# Variants of a minibinder against bis(5'-nucleosyl)-tetraphosphatase

The target is bis(5'-nucleosyl)-tetraphosphatase [asymmetrical].

Target sequence: MDKSCGVVLFNSGKVLLLRHSSISSRGGGHWDFPKGHIDDGETEIQTALRELVEETGIEQVKVVDGFRDTIIYTFSGGQEQIGKEVVFFLATTKESKVTLSHEHIDYSWLDFDSAFSRLTYDNARQVLRNAIEFYVNV

Starting minibinder: RIRKFIVYPEDGGGDDYEVYEVETDDYLEAVRIPSGLTLIYYIDDDGNITLLNAARAKRVIIINN

Backbone model:
């Protein structure tokens, strides 16, 4: 099982999406939340925060307690199906400046309706819906 | 209450440092995760984690008084 952790990051009614660089994709890179692979010895939240910092340069966030959402899916790795798990936490920030890593070619702070449209995958859209519903009920 | 932490960055000179001040009643904590990144944060009474800084540091000093 391949495992990644990431952050749904809100700022003033907007959410941060990144566009992944993909040389093998005919349609260009996909839009998703900041995330990356869990390292040995890290907790899920440590991974999520490290990947956020590495991919965006954003270092000052408030993680909202009680939100943890998981995406599980499979993808093809040559002739094999590979299981993938992605765990998302919810956080807020007052920082808007993004410094992208080489793995990403674009970013955008989007209002929620625009973010639903911009996200490439339906399971990420469901994570965003869950995060918005959780956040408005806190 | 004003709490402080001091970061000595890995790529700084021998006595290079930055001082940060934080207004909170919660104790500041630091953890160095396996990648070498140090996370400086506090947890409030509601359980929310406030990340204050993430730095590659040769030394971090936390002053909770």
């Amino acid at each position: 099982m391949d495992k990644s952790c990431g952050v749904v990051l809100f700022n003033s009614g907007k959410v941060l999406l990144l566009r992944h660089s993909s040389i093998s994709s005919r349609g260009g890179g996909h839009w998703d939340f900041p995330k990356g692979h869990i390292d040995d010895g890290e907790t899920e939240i440590q991974t999520a925060l490290r990947e956020l910092v590495e991919e965006t340069g954003i270092e000052q966030v408030k993680v909202v307690d009680g939100f943890r959402d998981t995406i599980i899916y499979t993808f093809s790795g040559g002739q094999e199906q590979i299981g993938k798990e992605v765990v998302f936490f919810l956080a807020t920030t007052k920082e808007s400046k993004v410094t992208l890593s080489h793995e990403h070619i674009d970013y955008s702070w989007l209002d929620f309706d625009s973010a639903f449209s911009r996200l490439t995958y339906d399971n990420a859209r469901q994570v965003l819906r869950n995060a918005i519903e959780f956040y408005v009920n806190v | 209450r004003i709490r402080k932490f001091i970061v000595y960055p890995e790529d700084g000179g021998g006595d290079d440092y930055e001082v940060y001040e934080v207004e909170t009643d919660d104790y500041l904590e630091a953890v160095r995760i396996p990648s070498g990144l140090t996370l400086i944060y506090y947890i409030d009474d509601d359980g929310n984690i406030t990340l204050l800084n993430a730095a590659r540091a040769k030394r971090v000093i936390i002053i909770n008084n």

All structures and binding changes described here are computational predictions, and none has been confirmed by measurement.

## L37Y+A54M

The first mutant is L37Y+A54M, and predicted binding is diminished. In the starting design, which serves as the template, binder L37 rests against target R50, and binder A54 sits against target V53 and E59. With both enlarged, the binder has no reliable placement on the target. Crowding is plausible, but the blame cannot be assigned to either change. The template stays as it is.

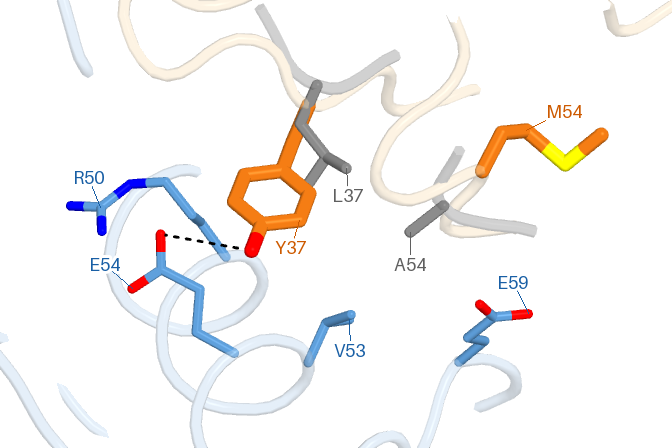
L37Y+A54M with target R50, V53, E54 and E59, showing old side chains in gray, new ones in orange and target residues in blue. Throughout, dashed lines are the polar contacts of just the one model drawn; the text counts only contacts that most of the models share.

## A54Y

The A54Y mutant is predicted to bind worse and is dropped. Alanine offers target V53 and E59 only a methyl group, whereas tyrosine brings a whole aromatic ring. No convincing complex emerges, which suggests that space here is limited.

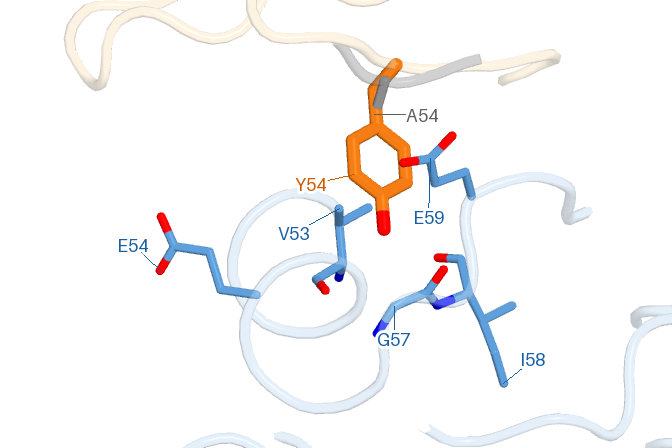
A54Y laid onto the template's pose, with target V53, E54, G57, I58 and E59.

## R56D

With R56D, modelled binding deteriorates relative to the template. Binder R56 reaches from a loop to form a salt bridge with E54 on the target's helix. Aspartate is shorter and has the same charge as that glutamate, so it probably turns attraction into repulsion, although the mutant's docking is too uncertain to show this.

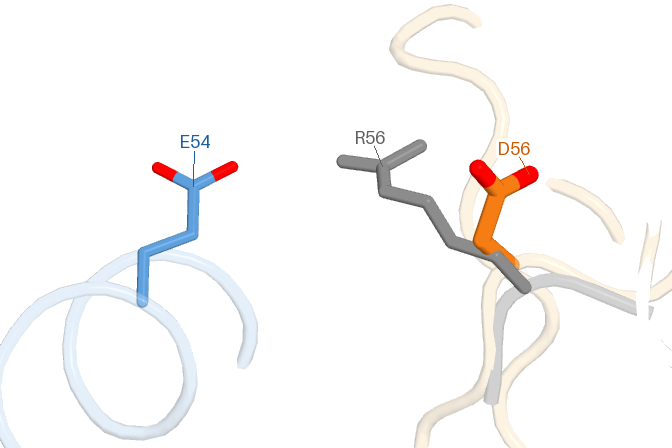
R56D with target E54.

## N48W+T50E

Putting N48W+T50E on the binder decreases predicted affinity. Binder N48 lies against target K62 and hydrogen-bonds to the backbone of target D65, while binder T50 just grazes target V61 and K62.

A glutamate near that lysine might look attractive, but the mutant has no dependable bound structure. Tryptophan may sacrifice the hydrogen bond, or glutamate may suit the strand less well than threonine. The pair does not separate these possibilities.

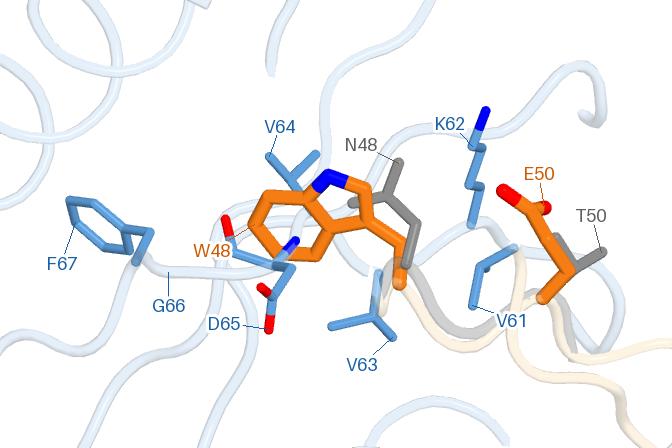
N48W+T50E laid onto the template's pose, with target V61, K62, V63, V64, D65, G66 and F67.

## A54I

A54I pushes predicted binding downward. Isoleucine seems a natural hydrophobic partner for target V53, yet alanine's fit against target V53 and E59 gives way to an uncertain placement. Since aliphatic and aromatic replacements both fare worse, size is the likely problem.

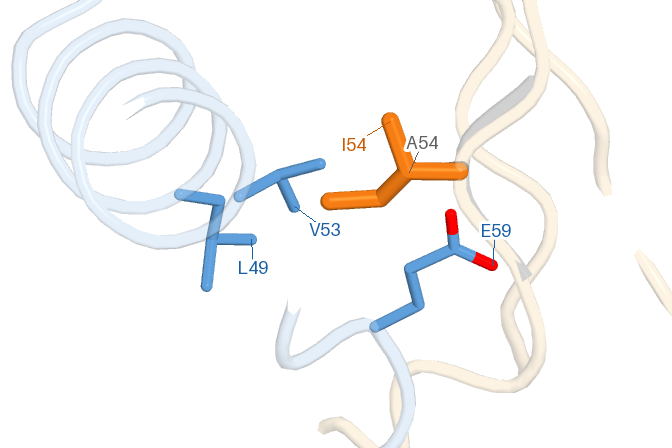
A54I laid onto the template's pose, with target L49, V53 and E59.

## N53K

Here the change is N53K, and computed binding is enhanced. The binder's asparagine only brushes E59, in a target loop. Lysine is longer and positively charged, and it forms a salt bridge with that glutamate, which probably explains the gain. This mutant becomes the template.

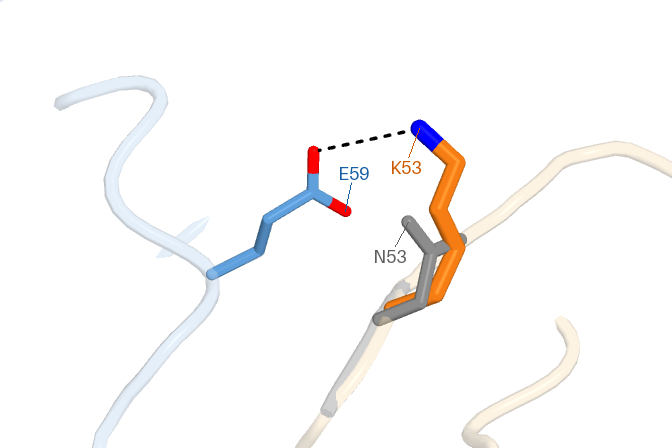
N53K with target E59.

## I33L+L52V

The I33L+L52V mutant is a keeper, predicted to bind far better. Binder L33 lies against target Q46 and R50, just as isoleucine did. Binder V52, like the leucine before it, makes only glancing contact with target E59 and Q60.

The new contact appears elsewhere, as binder L39 now meets target L49. A subtle change of shape may let the binder's sheet settle better against the target's helix, but the contacts do not fully explain so large a gain, and neither change is tested alone. Both enter the template.

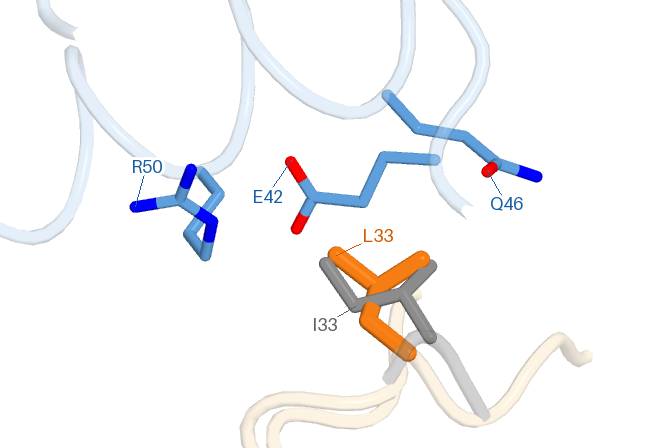
I33L with target E42, Q46 and R50.

## L39F

For L39F, predicted binding deteriorates relative to the template. Binder L39 touches target L49, and phenylalanine keeps that contact while also reaching target Q46 and R50. Touching more of the target need not mean fitting it better: the ring may intrude where binder L33 and L37 already sit.

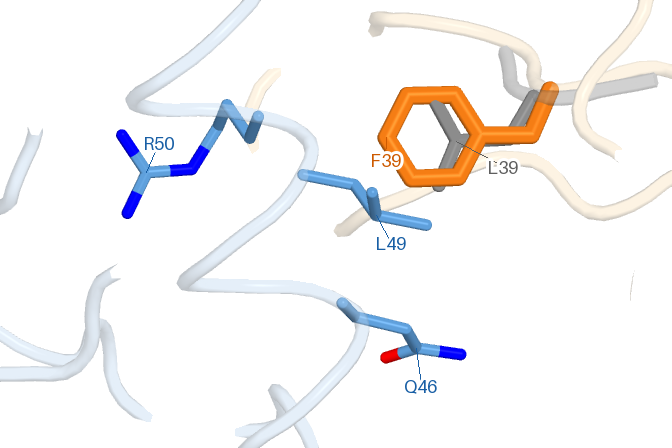
L39F with target Q46, L49 and R50.

## L37Q+D46K

With L37Q+D46K on the binder, expected affinity falls sharply. In the template, binder L37 leans on target R50, while binder D46 only skims target D65. The mutant cannot be placed with confidence, even though lysine should complement that aspartate. Losing leucine's nonpolar surface is a plausible cause, but its effect is not isolated.

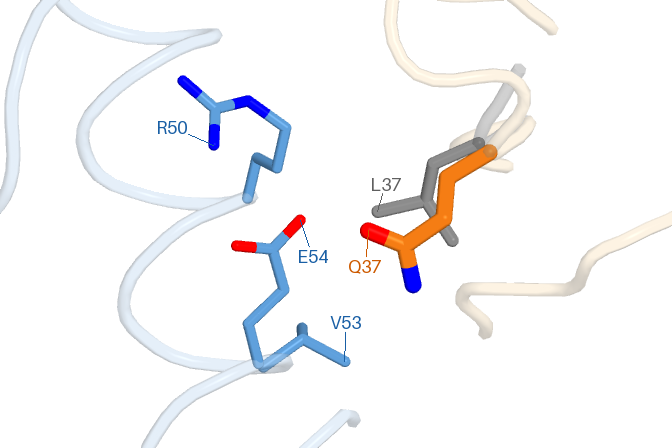
L37Q with target R50, V53 and E54.

## L33Q

L33Q pushes predicted binding steeply downward. Binder L33 covers target Q46 and R50, and with glutamine no trustworthy complex is found. Both target residues have polar tips, but their stems are hydrocarbon and can pack against a leucine. A polar amide probably serves that surface poorly.

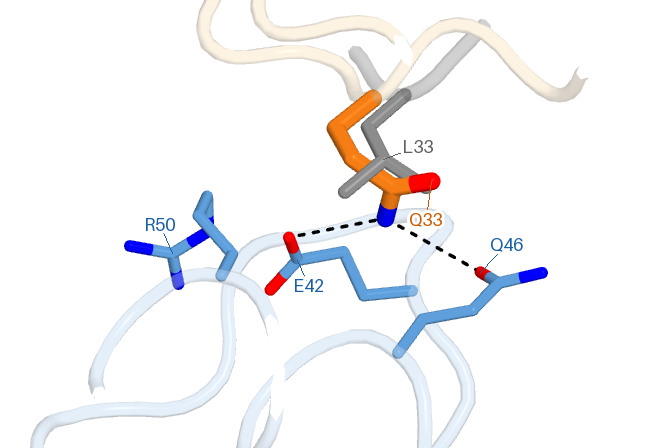
L33Q with target E42, Q46 and R50.

## L51F

Next comes L51F, and modelled binding is greatly diminished. Binder L51 has a double role: its side chain nestles among target L49, E59 and V61, and its backbone hydrogen-bonds to that of target V61. The mutant has no well-defined binding position. A rigid ring may be too large for this recess and pry the paired strands apart.

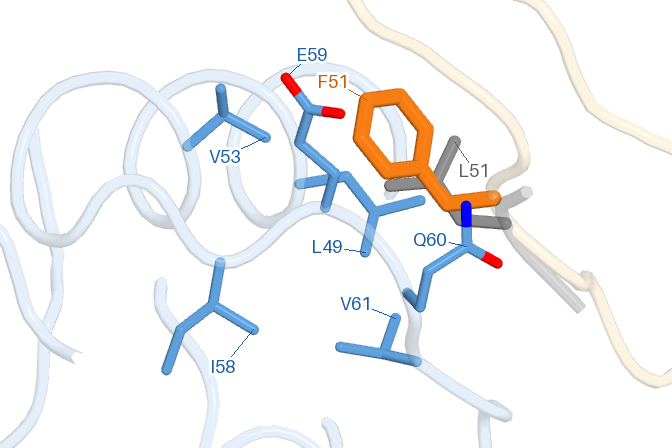
L51F with target L49, V53, I58, E59, Q60 and V61.

## A54Y on the current template

A54Y, now combined with the changes kept so far, is predicted to bind far worse and is dropped. This time there is a structure to inspect. Tyrosine still touches target V53 and E59, but the hydrogen bond from the binder's backbone to target E59 is gone.

Its neighbours are affected too: binder L51 loses contact with target L49, and binder K53 no longer lies against target E59. The ring appears to wedge this stretch of strand away from the target.

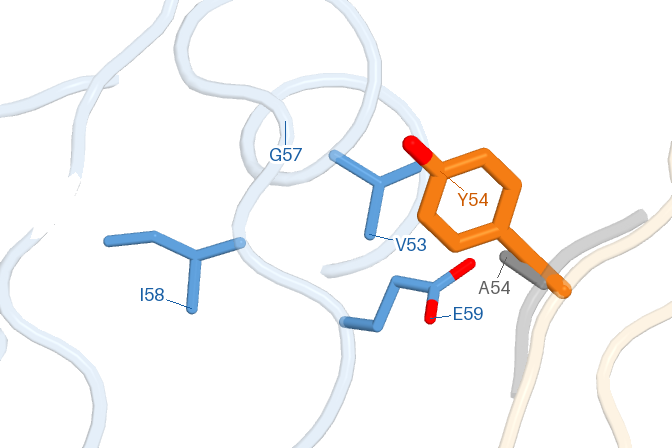
A54Y with target V53, G57, I58 and E59.

## L33H

With L33H, predicted binding deteriorates badly. Where leucine lay against target Q46 and R50, histidine contacts target E42 and R50 and hydrogen-bonds to target D39 and R50.

The wider interface shifts as well. Binder V31, L37 and I49 gain contacts with target Q46, V53 and I45, respectively, while binder P34 leaves target G41 and E42, and binder N48 leaves target K62. As with glutamine, a polar side chain seems a poor substitute for leucine, perhaps because the new hydrogen bonds do not repay the cost of shedding water.

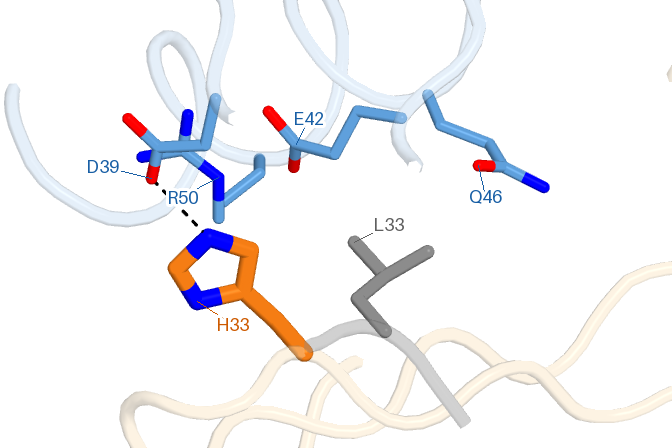
L33H with target D39, E42, Q46 and R50.

## L51I

Placing L51I on the binder greatly decreases computed affinity. Leucine's fit among target L49, E59 and V61 is replaced by an unreliable docking. Isoleucine has the same size and similar hydrophobicity but branches closer to the backbone, so this site appears to select for shape as well as bulk.

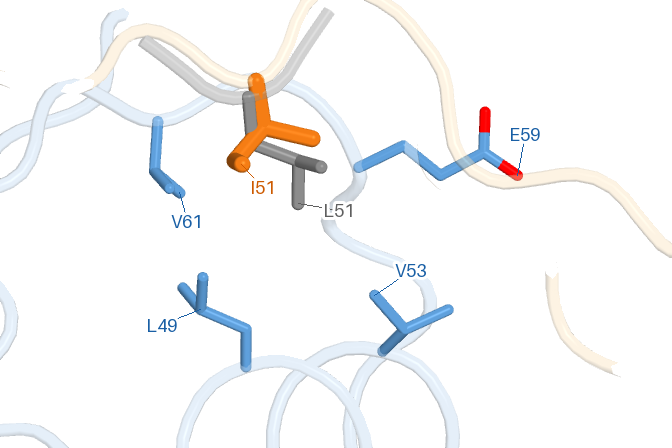
L51I with target L49, V53, E59 and V61.

## L39M

L39M moves predicted binding downward. Methionine keeps leucine's contact with target L49 and adds target R50, while binder L51 loses touch with target L49. Both methionine and phenylalanine extend to target R50 and both fare worse, suggesting that leucine's shorter reach suits this position.

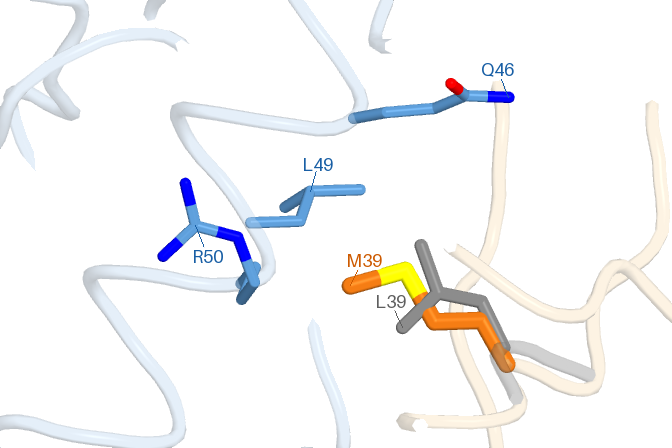
L39M with target Q46, L49 and R50.

## T50I

Here T50I is examined, and predicted binding is enhanced. Binder T50 has only marginal contact with target V61 and K62, whereas isoleucine settles against target K62. It keeps the branching near the backbone that favors a strand, and it replaces a hydroxyl with hydrocarbon that probably suits the lysine's long stem. T50I joins the template.

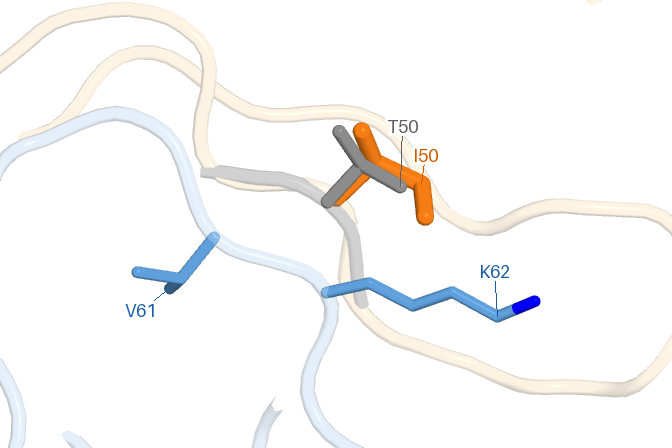
T50I with target V61 and K62.

## L51R

The L51R mutant is expected to bind far worse and is dropped. In the current template, binder L51 sits against target E59 and V61 and keeps its backbone hydrogen bond to the latter. Arginine yields no credible bound arrangement. Despite the nearby glutamate, a long, charged side chain probably fits poorly in a site that seems to favor leucine's shape.

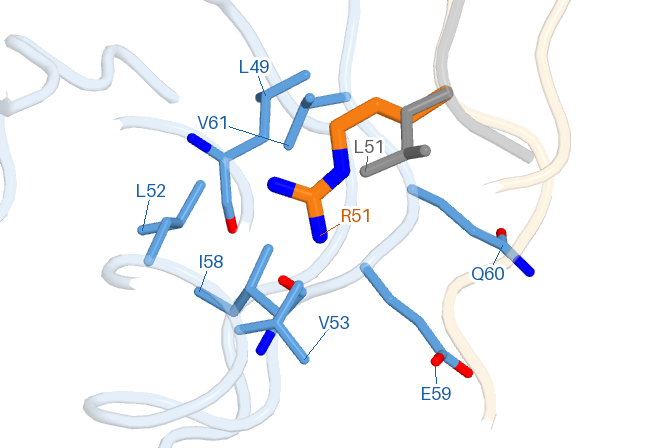
L51R laid onto the template's pose, with target L49, L52, V53, I58, E59, Q60 and V61.

## V19T

For V19T, modelled binding stays about the same. Neither valine nor threonine at this binder position makes lasting contact with the target, which fits the neutral result. The template keeps valine.

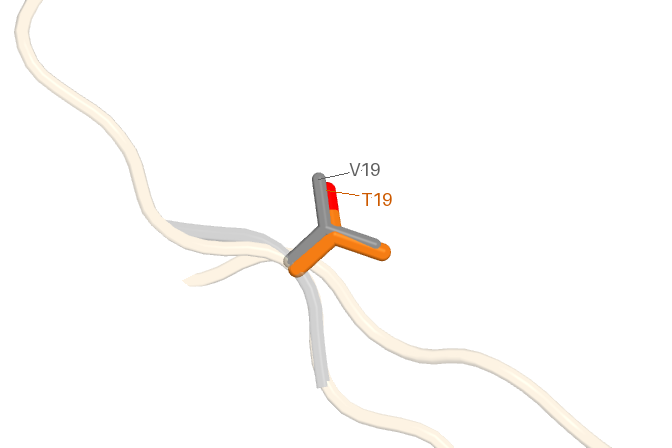
V19T, with no target residue close enough to be drawn.

## The final design: I33L+T50I+L52V+N53K

The best design in the series is the template reached with T50I. It is predicted to bind far better than the start, and its interface is modelled with confidence.

Final sequence: RIRKFIVYPEDGGGDDYEVYEVETDDYLEAVRLPSGLTLIYYIDDDGNIILVKAARAKRVIIINN

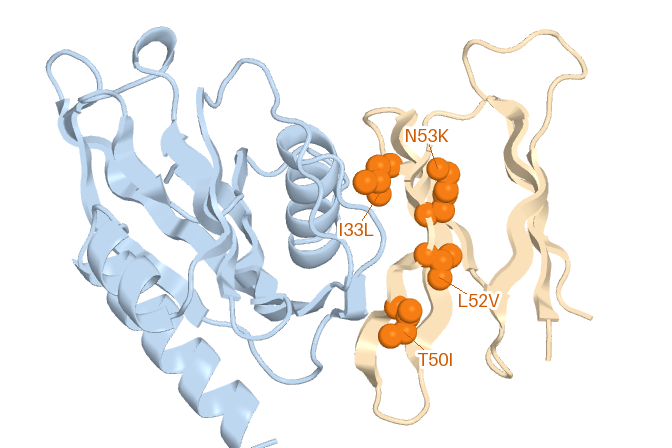
The whole final complex, with the target in pale blue, the binder in pale orange and the side chains that differ from the start as orange spheres.

## What this target wants from a binder

The predictions favor a binder strand that pairs with the target's own, through backbone hydrogen bonds from binder I49 and L51 to target V63 and V61. Binder position 51 strongly prefers leucine over phenylalanine, isoleucine or arginine. Alongside it, isoleucine at 50 does better than threonine against target K62, and binder N48 hydrogen-bonds to the backbone of target D65. Binder position 54, next to target V53, does best as a small alanine.

Against the target's helix, the favored surface is made of leucines: binder L33 on target Q46 and R50, binder L37 on target R50 and V53, and binder L39 on target L49. Nearby, binder P34 rests on the target loop at G41 and E42. The case for binder L37 is less direct, since it changes only in pairs, and the contribution of binder V52 is likewise unresolved.

Positive charge is favored where it can form salt bridges, from binder K53 to target E59 and from binder R56 to target E54. On the binder, the predictions argue against an acid at 56, polar residues at 33, longer side chains at 39 and added bulk at 54, even when a replacement touches more of the target.